# Editing a minibinder against a bacterial DUF386 domain-containing protein

The target, a bacterial DUF386 domain-containing protein: MIIDRTDRIENYNGLVENFREAVEFALSLSDKPAGRYECGSLPAGEVFAMVQEGETKPREDGRIEAHRKYIDVQIMLDGGETVYYADIKDLKEIEPYSEEKDAAFYAAGGQPARIEKGMFYVVLPHDGHMPCRELDGPGTYRKIVLKIKWN

The starting minibinder, 82 residues long: QRPGFDVDEALAQLRDIASRIDVEDAQNLAFSLLRRLAEIDPGAAREGLRVLLENSSEEAFVNSAGHFRNPAILRQVRRVLQ

A model of the two together, with the target as the first chain:
């Protein structure tokens, strides 16, 4: 898992093929209402993003998940969250991968990381993650969840 | 481009993700949309909650409903479950 400040996100342009264009698209959504947005300059399904806002969740309510078709680039615009991370090889699978969901699920666990305004993180297919958990009790967030197709 | 929040588009997106409401990104999008709907159009928020209930498993809906801490959303959840 990659965690860094958003003002350094361009250092990762070589991570995957559409990273630079995908990030530029995502950041263009910073003032947009909550919703899902397609990156129209790329073929359908290659890049999309969600503007999400709401309240953080208790740790005990979650499961670790991992994706195969898309990687996540999650950009914190306001507030914050705790994300829990573990390599899926170290986790007990509780629900096998589903093509429809682009997800497999694992028992809760992993290491906490605090993601605050001005930070981003990237999860690859082996990065089991449980996002949107509380920082210091109940709180709020506004973030972009960018999805880039993994080839 | 900077479109305002569109109630009909929000309901369409809720329909598209309802079967995946147990996946964290889908759940968080649904909550983001419902939060806005409940603030501006409580009737549309109830319609959105009915879409989730009709297009997901009862277990998936109940698990997602456990994250509703917003009072305006909670009022609409109660109306739908009565």

The site runs across the target's strands and adjoining loops. Target Gly35 and Met50 offer a nonpolar patch, while target Glu53, Glu55, Lys57, Arg63, Lys101, Arg133 and Lys147 supply charges. The binder meets this surface mainly with helix 2 and the loop before it.

Every structure and binding effect described here is computed, not measured. Each design is made from the template, the best design so far, and compared with it. Residues belong to the binder unless marked as the target's.

## 1. E24D/F31E/N63R/H67N

In helix 2, Glu24 forms salt bridges with target Lys57 and Arg133. In helix 4, His67 rests against target Lys57 and Asp61. Phe31 and Asn63 make no lasting contact. What comes of editing all four?

The design comes out ahead in the prediction and becomes the template. Asp24 loses both salt bridges but keeps a backbone hydrogen bond to target Glu65. Glu31 now pairs with target Lys57, which Asn67 also touches, and Arg63 sits near the target's own Arg63. The new pairing may help, but no edit can be credited alone.

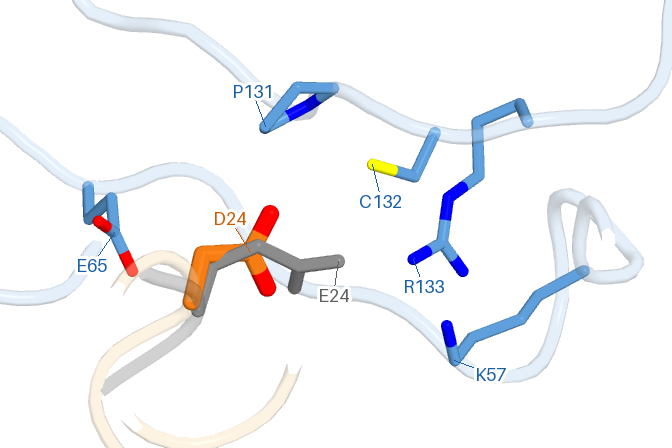
E24D beside target Lys57, Glu65, Pro131 and Arg133, with the old side chain gray, the new one orange and target residues blue. Each close-up shows one of several predicted models, with close polar atoms joined by dashes; a bond that most other predictions lack is treated as absent in the text.

## 2. R20E/D22F/N67D/N70A

In the loop before helix 2, Arg20 lies against target Glu100 and Lys101, and Asp22 pairs with target Arg63 and Lys101. Asn67 touches target Lys57, and Asn70, in a later loop, hydrogen-bonds to target Glu55. How does this rearrangement of charges fare?

Computed binding goes down sharply. Phe22 touches target Lys101 but cannot form salt bridges, Glu20 only grazes target Glu100, and Asp67 and Ala70 lose contact. The missing polar interactions are a likely cause.

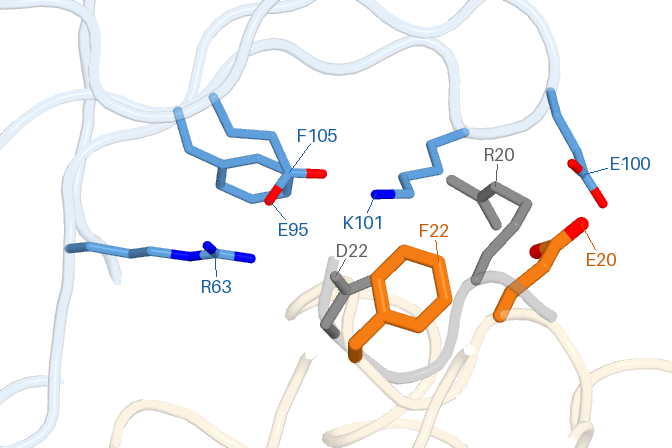
D22F and R20E near target Arg63, Glu100 and Lys101.

## 3. R20A/V23R

Arg20 hydrogen-bonds to the backbone of target Lys101, while Val23, in the same loop, nestles against target Lys101 and Ala103. What if the arginine moves to position 23?

The design ranks lower. Arg23 takes over the backbone bond and reaches target His67, while Ala20 retains contact only with target Lys101. Position 23 may suit a compact residue better than a long cation near target Lys147, though shortening residue 20 could also be responsible.

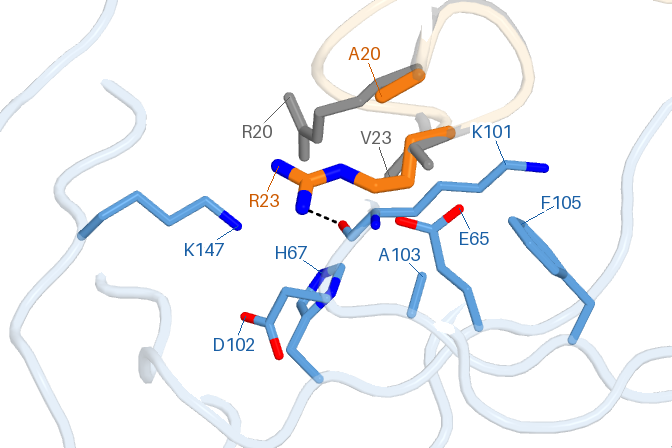
V23R and R20A with target His67, Lys101, Ala103 and Lys147.

## 4. L29F/R35V

On helix 2, Leu29 covers target Gly35 and Met50, and Arg35 pairs with target Glu55. What do an aromatic ring and a valine do here?

The modelled interface deteriorates greatly. Phe29 additionally reaches target Arg36 and Gln52, but Val35 has no steady partner. The ring may fit poorly despite its wider reach, or the lost salt bridge may outweigh it.

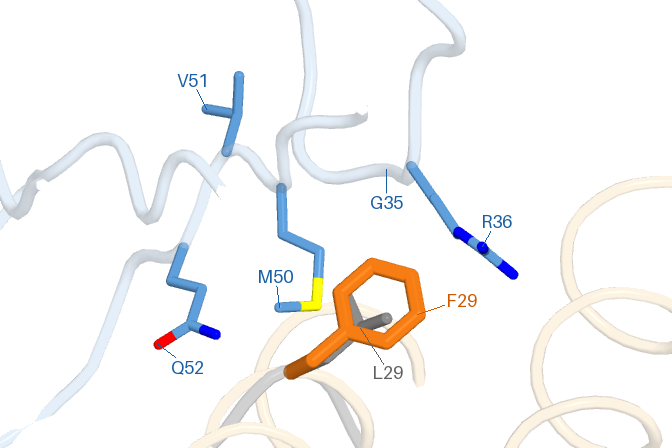
L29F with target Gly35, Arg36, Met50 and Gln52.

## 5. F5A/L33F/R35K/N67I

Phe5, in the opening loop, leans on target Pro33, and Leu33 in helix 2 skims target Ala34 and Gly35. Arg35 and Asn67 meet target Glu55 and Lys57, respectively. How do edits that preserve every charge perform?

They are predicted to diminish binding. Phe33 settles on target Gly35, but Ala5 and Lys35 lose their partners and Ile67 hardly reaches target Lys57. A positive charge at position 35 apparently does not guarantee the salt bridge.

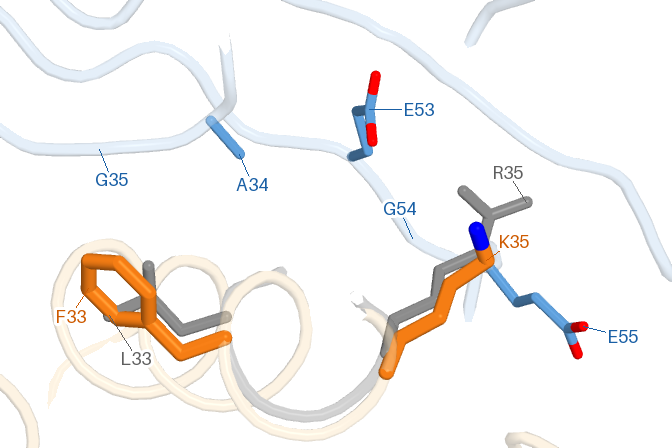
R35K and L33F near target Ala34, Gly35, Glu53 and Glu55.

## 6. L33K/N70F

Leu33 lies at the fringe of target Ala34 and Gly35, and Asn70 hydrogen-bonds to target Glu55. What happens when the first turns polar and the second nonpolar?

This design falls far behind in the prediction. Lys33 bonds to the backbone of target Ala34, and Phe70 touches target Glu55 without a hydrogen bond. Phe5, Gln13 and Ser19 also lose contacts, so the new bond probably cannot cover the cost.

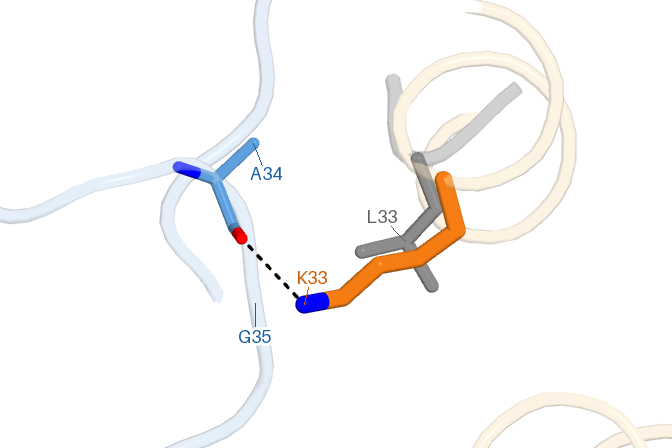
L33K beside target Ala34 and Gly35.

## 7. L29Y/L33I

Leu29 sits on target Gly35 and Met50, with Leu33 a helical turn away, just brushing the target. How does the patch respond to tyrosine and isoleucine?

The design ranks much lower. Tyr29 spreads as phenylalanine does and adds a hydrogen bond to the backbone of target Arg36, while Gln13 loses its bond to that backbone. Ile33 makes no lasting contact. Both rings tried at position 29 coincide with Gln13 losing contact with target Arg36, which suggests crowding.

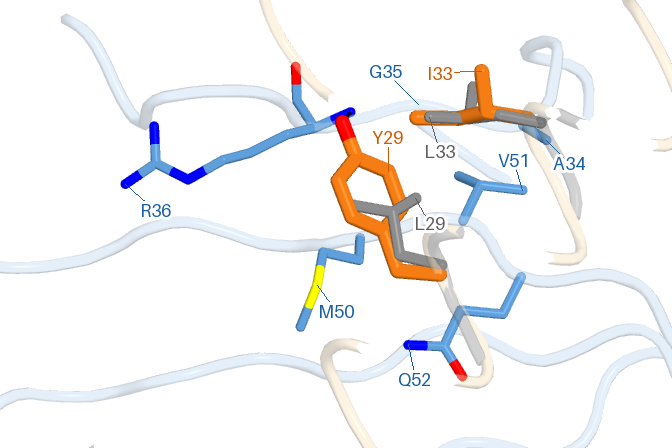
L29Y and L33I with target Gly35, Arg36, Met50 and Gln52.

## 8. D24E/L33F/R35H/R36L

Asp24 contacts target Glu65 and Pro131, Leu33 skims target Ala34 and Gly35, and Arg35 and Arg36 pair with target Glu55 and Glu53, respectively. What follows from reworking helix 2 at all four?

Computed binding drops steeply. Glu24 regains its salt bridges to target Lys57 and Arg133, and Phe33 meets target Gly35. His35 and Leu36, however, leave the target's glutamates behind, a loss that may outweigh those gains.

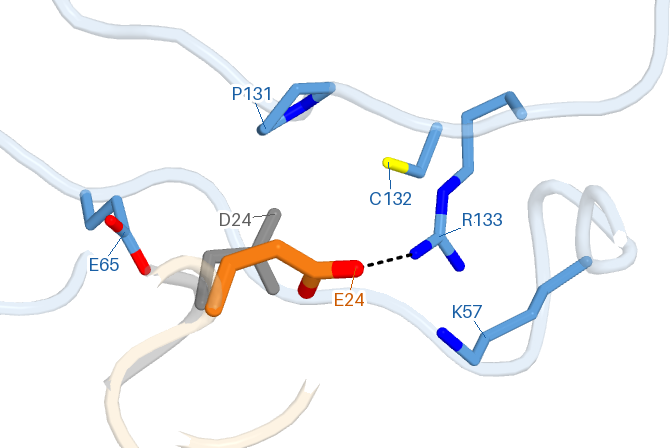
D24E among target Lys57, Glu65, Pro131 and Arg133.

## 9. Q27E/I73V

Gln27 in helix 2 only brushes target Lys57, and Ile73 in helix 5 has no steady contact with the target. What do two modest edits bring?

The modelled interface improves, and this design becomes the template. Glu27 forms a salt bridge with target Lys57, and Asp24 picks up one with target Arg133. Val73 stays off the interface. Better charge matching is the likeliest explanation, although the two edits are not tested separately.

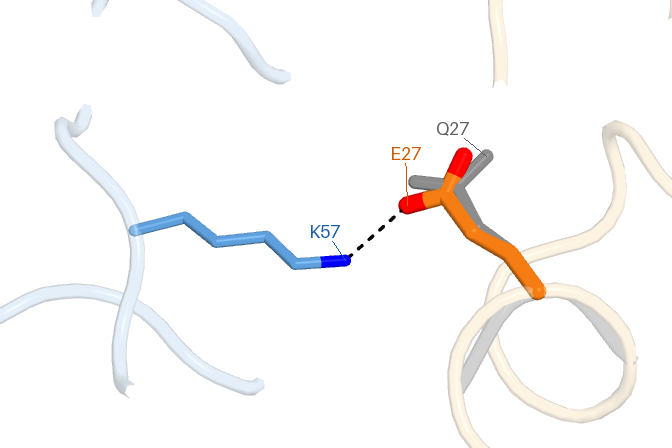
Q27E beside target Lys57.

## 10. R2E/L33Y

Arg2, in the opening loop, lies against target Pro33 and the similarly charged target Arg142. Leu33 still skims target Ala34 and Gly35. What is the effect of a charge reversal plus a tyrosine?

The pair comes out behind in the prediction. Tyr33 touches target Gly35 and bonds to the backbone of target Arg36, while Gln13 loses those same interactions. Glu2 finds no partner, and Phe5 leaves target Pro33. Tyrosine may simply displace existing contacts as the opening loop loosens.

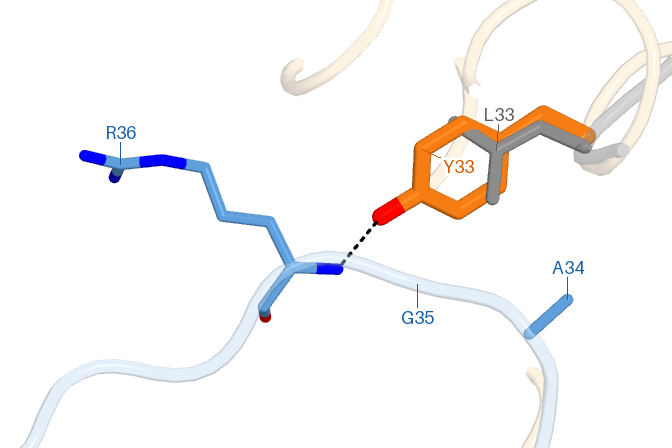
L33Y with target Ala34, Gly35 and Arg36.

## 11. D24S/R36L

Asp24 pairs with target Arg133, touches target Pro131 and has a backbone hydrogen bond to target Glu65. Arg36 now scarcely reaches target Glu53. How much do these two charges matter?

Computed binding is essentially unchanged, and the template stays. Ser24 loses the salt bridge, keeps the other contacts and adds a hydrogen bond to target Glu65. Leu36 remains marginal. Either the charges contribute little here or the changes offset one another.

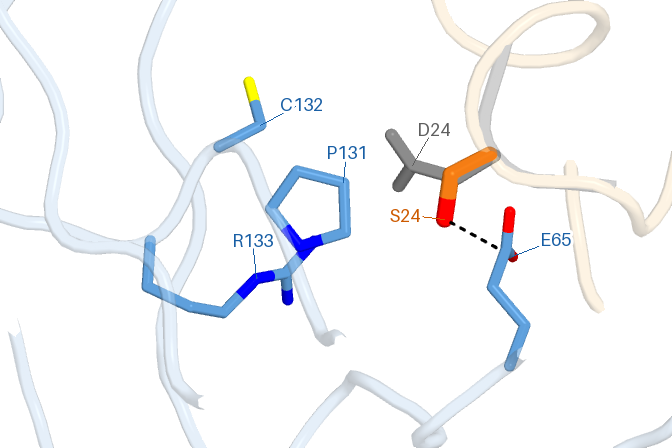
D24S with target Glu65, Pro131 and Arg133.

## 12. R20F/D24N/R36H/R63N

Arg20 engages target Glu100 and Lys101, Asp24 pairs with target Arg133, Arg36 grazes target Glu53, and binder Arg63 touches target Arg63. What if all four become largely neutral?

The edits are predicted to diminish binding greatly. Phe20 touches target Lys101 without the backbone bond, Asn24 loses the salt bridge, His36 is peripheral and Asn63 disengages. Since design 11 tolerates neutral residues at 24 and 36, suspicion falls more on positions 20 and 63.

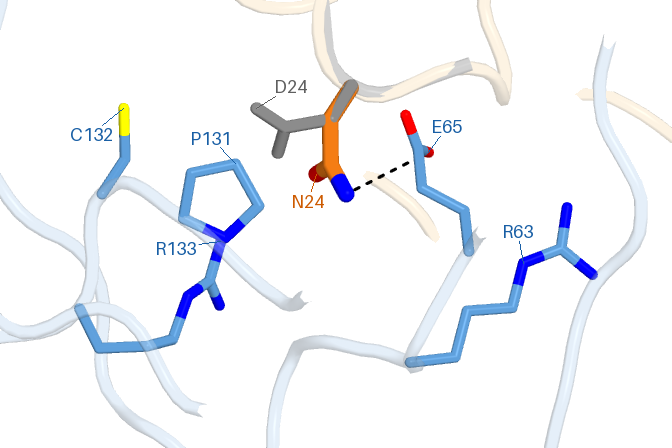
D24N near target Arg63, Glu65, Pro131 and Arg133.

## 13. F5L/D22W/E27W/N67Y

Asp22 pairs with target Arg63 and Lys101, and Glu27 with target Lys57. Phe5 rests on target Pro33, while Asn67 now only skirts target Lys57 and Asp61. How does a more aromatic face fare?

It ranks far lower. Trp22 lies against target Arg36 and Lys101, Trp27 and Tyr67 find no steady partner, and Leu5 makes only glancing contact. Bulk seems a poor substitute for acids opposite these basic residues.

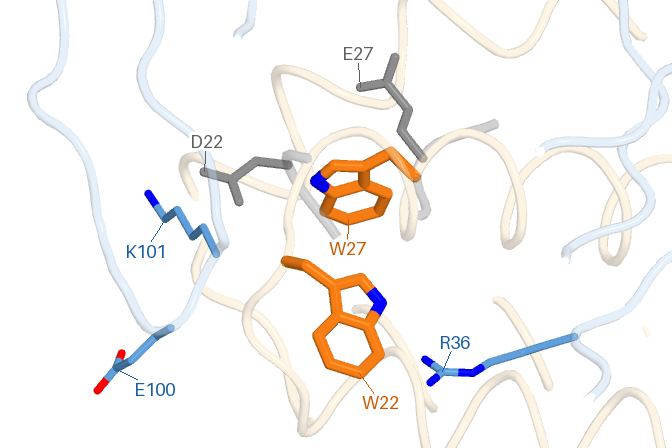
D22W and E27W with target Arg36, Glu100 and Lys101, the old binder overlaid on the new pose.

## 14. R2L/F5N/E27P/N67D

Arg2 and Phe5 both touch target Pro33, Glu27 pairs with target Lys57, and Asn67 lies at that lysine's edge. What results from editing these regions together?

The modelled interface deteriorates severely. Leu2, Asn5 and Pro27 all lose contact, and Asp67 forms no replacement salt bridge with target Lys57. Proline, which lacks a backbone amide hydrogen, may also disturb helix 2.

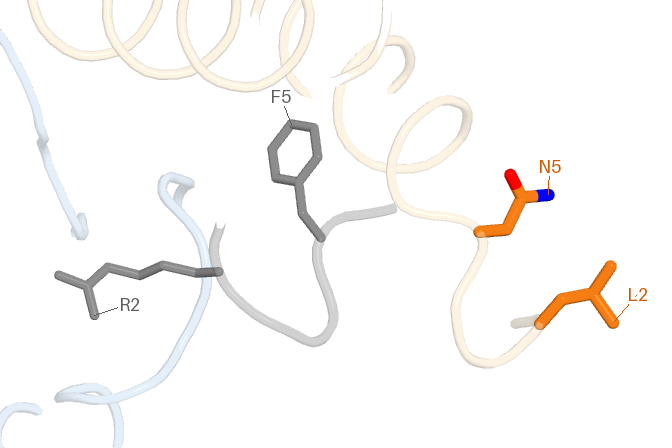
R2L and F5N, the old binder overlaid on the new pose, with no target residue near enough to draw.

## 15. D25N/S32V/R35S/N67S

In helix 2, Asp25 pairs with target Lys147 and contacts target Met50 and Gln52, Ser32 bonds to the backbone of target Glu53, and Arg35 pairs with target Glu55. Asn67 remains peripheral. What do small, uncharged replacements do?

Computed binding goes far down, and the binder shifts on the target. Asn25 moves to target Pro131 and Cys132, while Asp24 takes its place by target Met50 and Gln52. Val32 and Ser35 lose the polar bonds, though Ser67 gains a backbone bond with target Lys57. The original residues probably help position the helix.

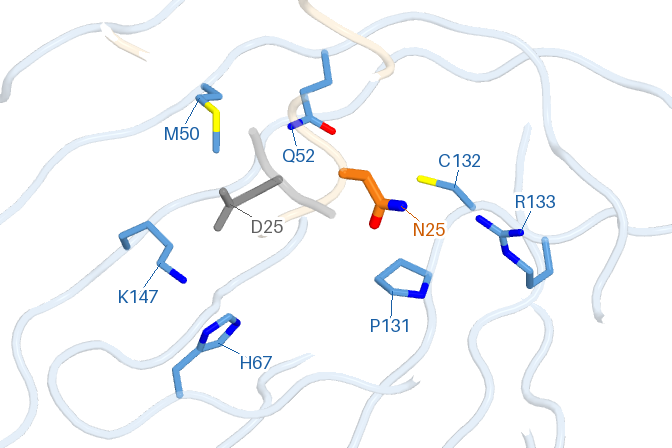
D25N with target Met50, Gln52, Pro131, Cys132 and Lys147.

## 16. S19W/R20I/E27A/N70E

Loop residues Ser19, Arg20 and Asn70 hydrogen-bond to target Glu100, Lys101 and Glu55, respectively, and Glu27 pairs with target Lys57. How do three nonpolar residues and an acid compare?

They come out far behind in the prediction. Trp19 and Ile20 keep contact without hydrogen bonds, and Ala27 loses the salt bridge. Glu70 bonds to the backbone of target Glu55 but sits near its negative charge. Lost polar bonds and added repulsion plausibly both contribute.

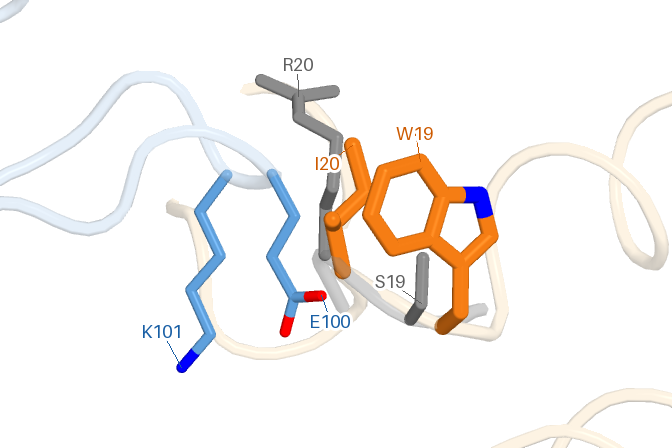
R20I and S19W beside target Glu100 and Lys101.

## 17. L29V/N70K

Leu29 covers target Gly35 and Met50, and Asn70 hydrogen-bonds to target Glu55. What about a smaller residue on the patch and a lysine facing the acid?

The design ranks much lower. Val29 keeps the same partners and Lys70 gains a salt bridge to target Glu55, so the local contacts do not explain the drop. Phe5, Ser19 and Arg20 lose contacts elsewhere, perhaps reflecting a subtly altered fit.

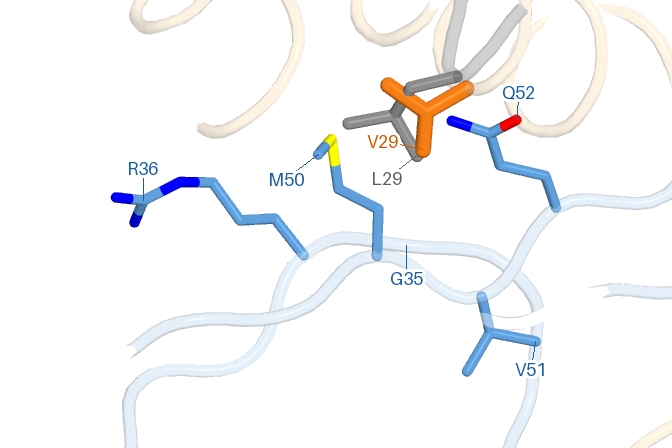
L29V with target Gly35, Arg36, Met50 and Gln52.

## The best design and what the predictions favor

Design 9 is the best overall and ranks far higher than the start. It carries E24D/Q27E/F31E/N63R/H67N/I73V.

Its sequence: QRPGFDVDEALAQLRDIASRIDVDDAENLAESLLRRLAEIDPGAAREGLRVLLENSSEEAFVRSAGNFRNPAVLRQVRRVLQ

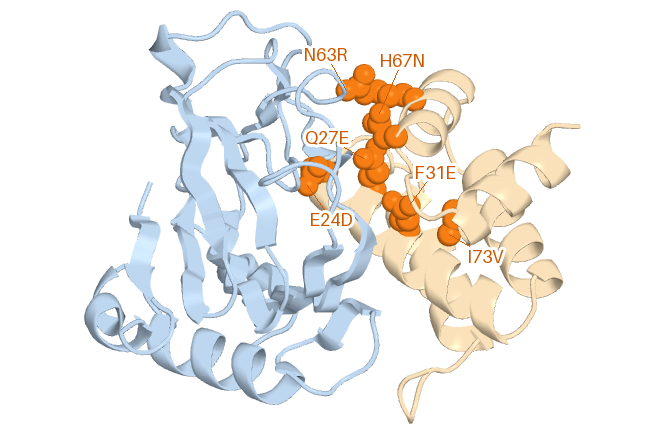
The final complex, with the target pale blue, the binder pale orange and side chains that differ from the start as orange spheres.

Because every design combines edits, preferences at single positions are inferences. The predictions favor an interface carried by helix 2 and the preceding loop, with acids facing the target's basic residues: Asp22 at target Arg63 and Lys101, Asp25 at target Lys147, and Glu27 at target Lys57. Position 24 keeps its backbone bond to target Glu65 with each side chain tried there, and aspartate or serine both appear acceptable.

Around these, the predictions favor arginine at 20 and 35, small hydrogen-bonding residues at 19, 32 and 70, and a compact nonpolar residue at 23. They prefer leucine at 29, over target Gly35 and Met50, to either a ring or valine, and they favor keeping Phe5 on target Pro33 and Gln13 on target Gly35 and Arg36.

They disfavor trading paired charges for hydrophobic bulk, or adding contacts at 29 and 33 at the expense of those the binder already makes.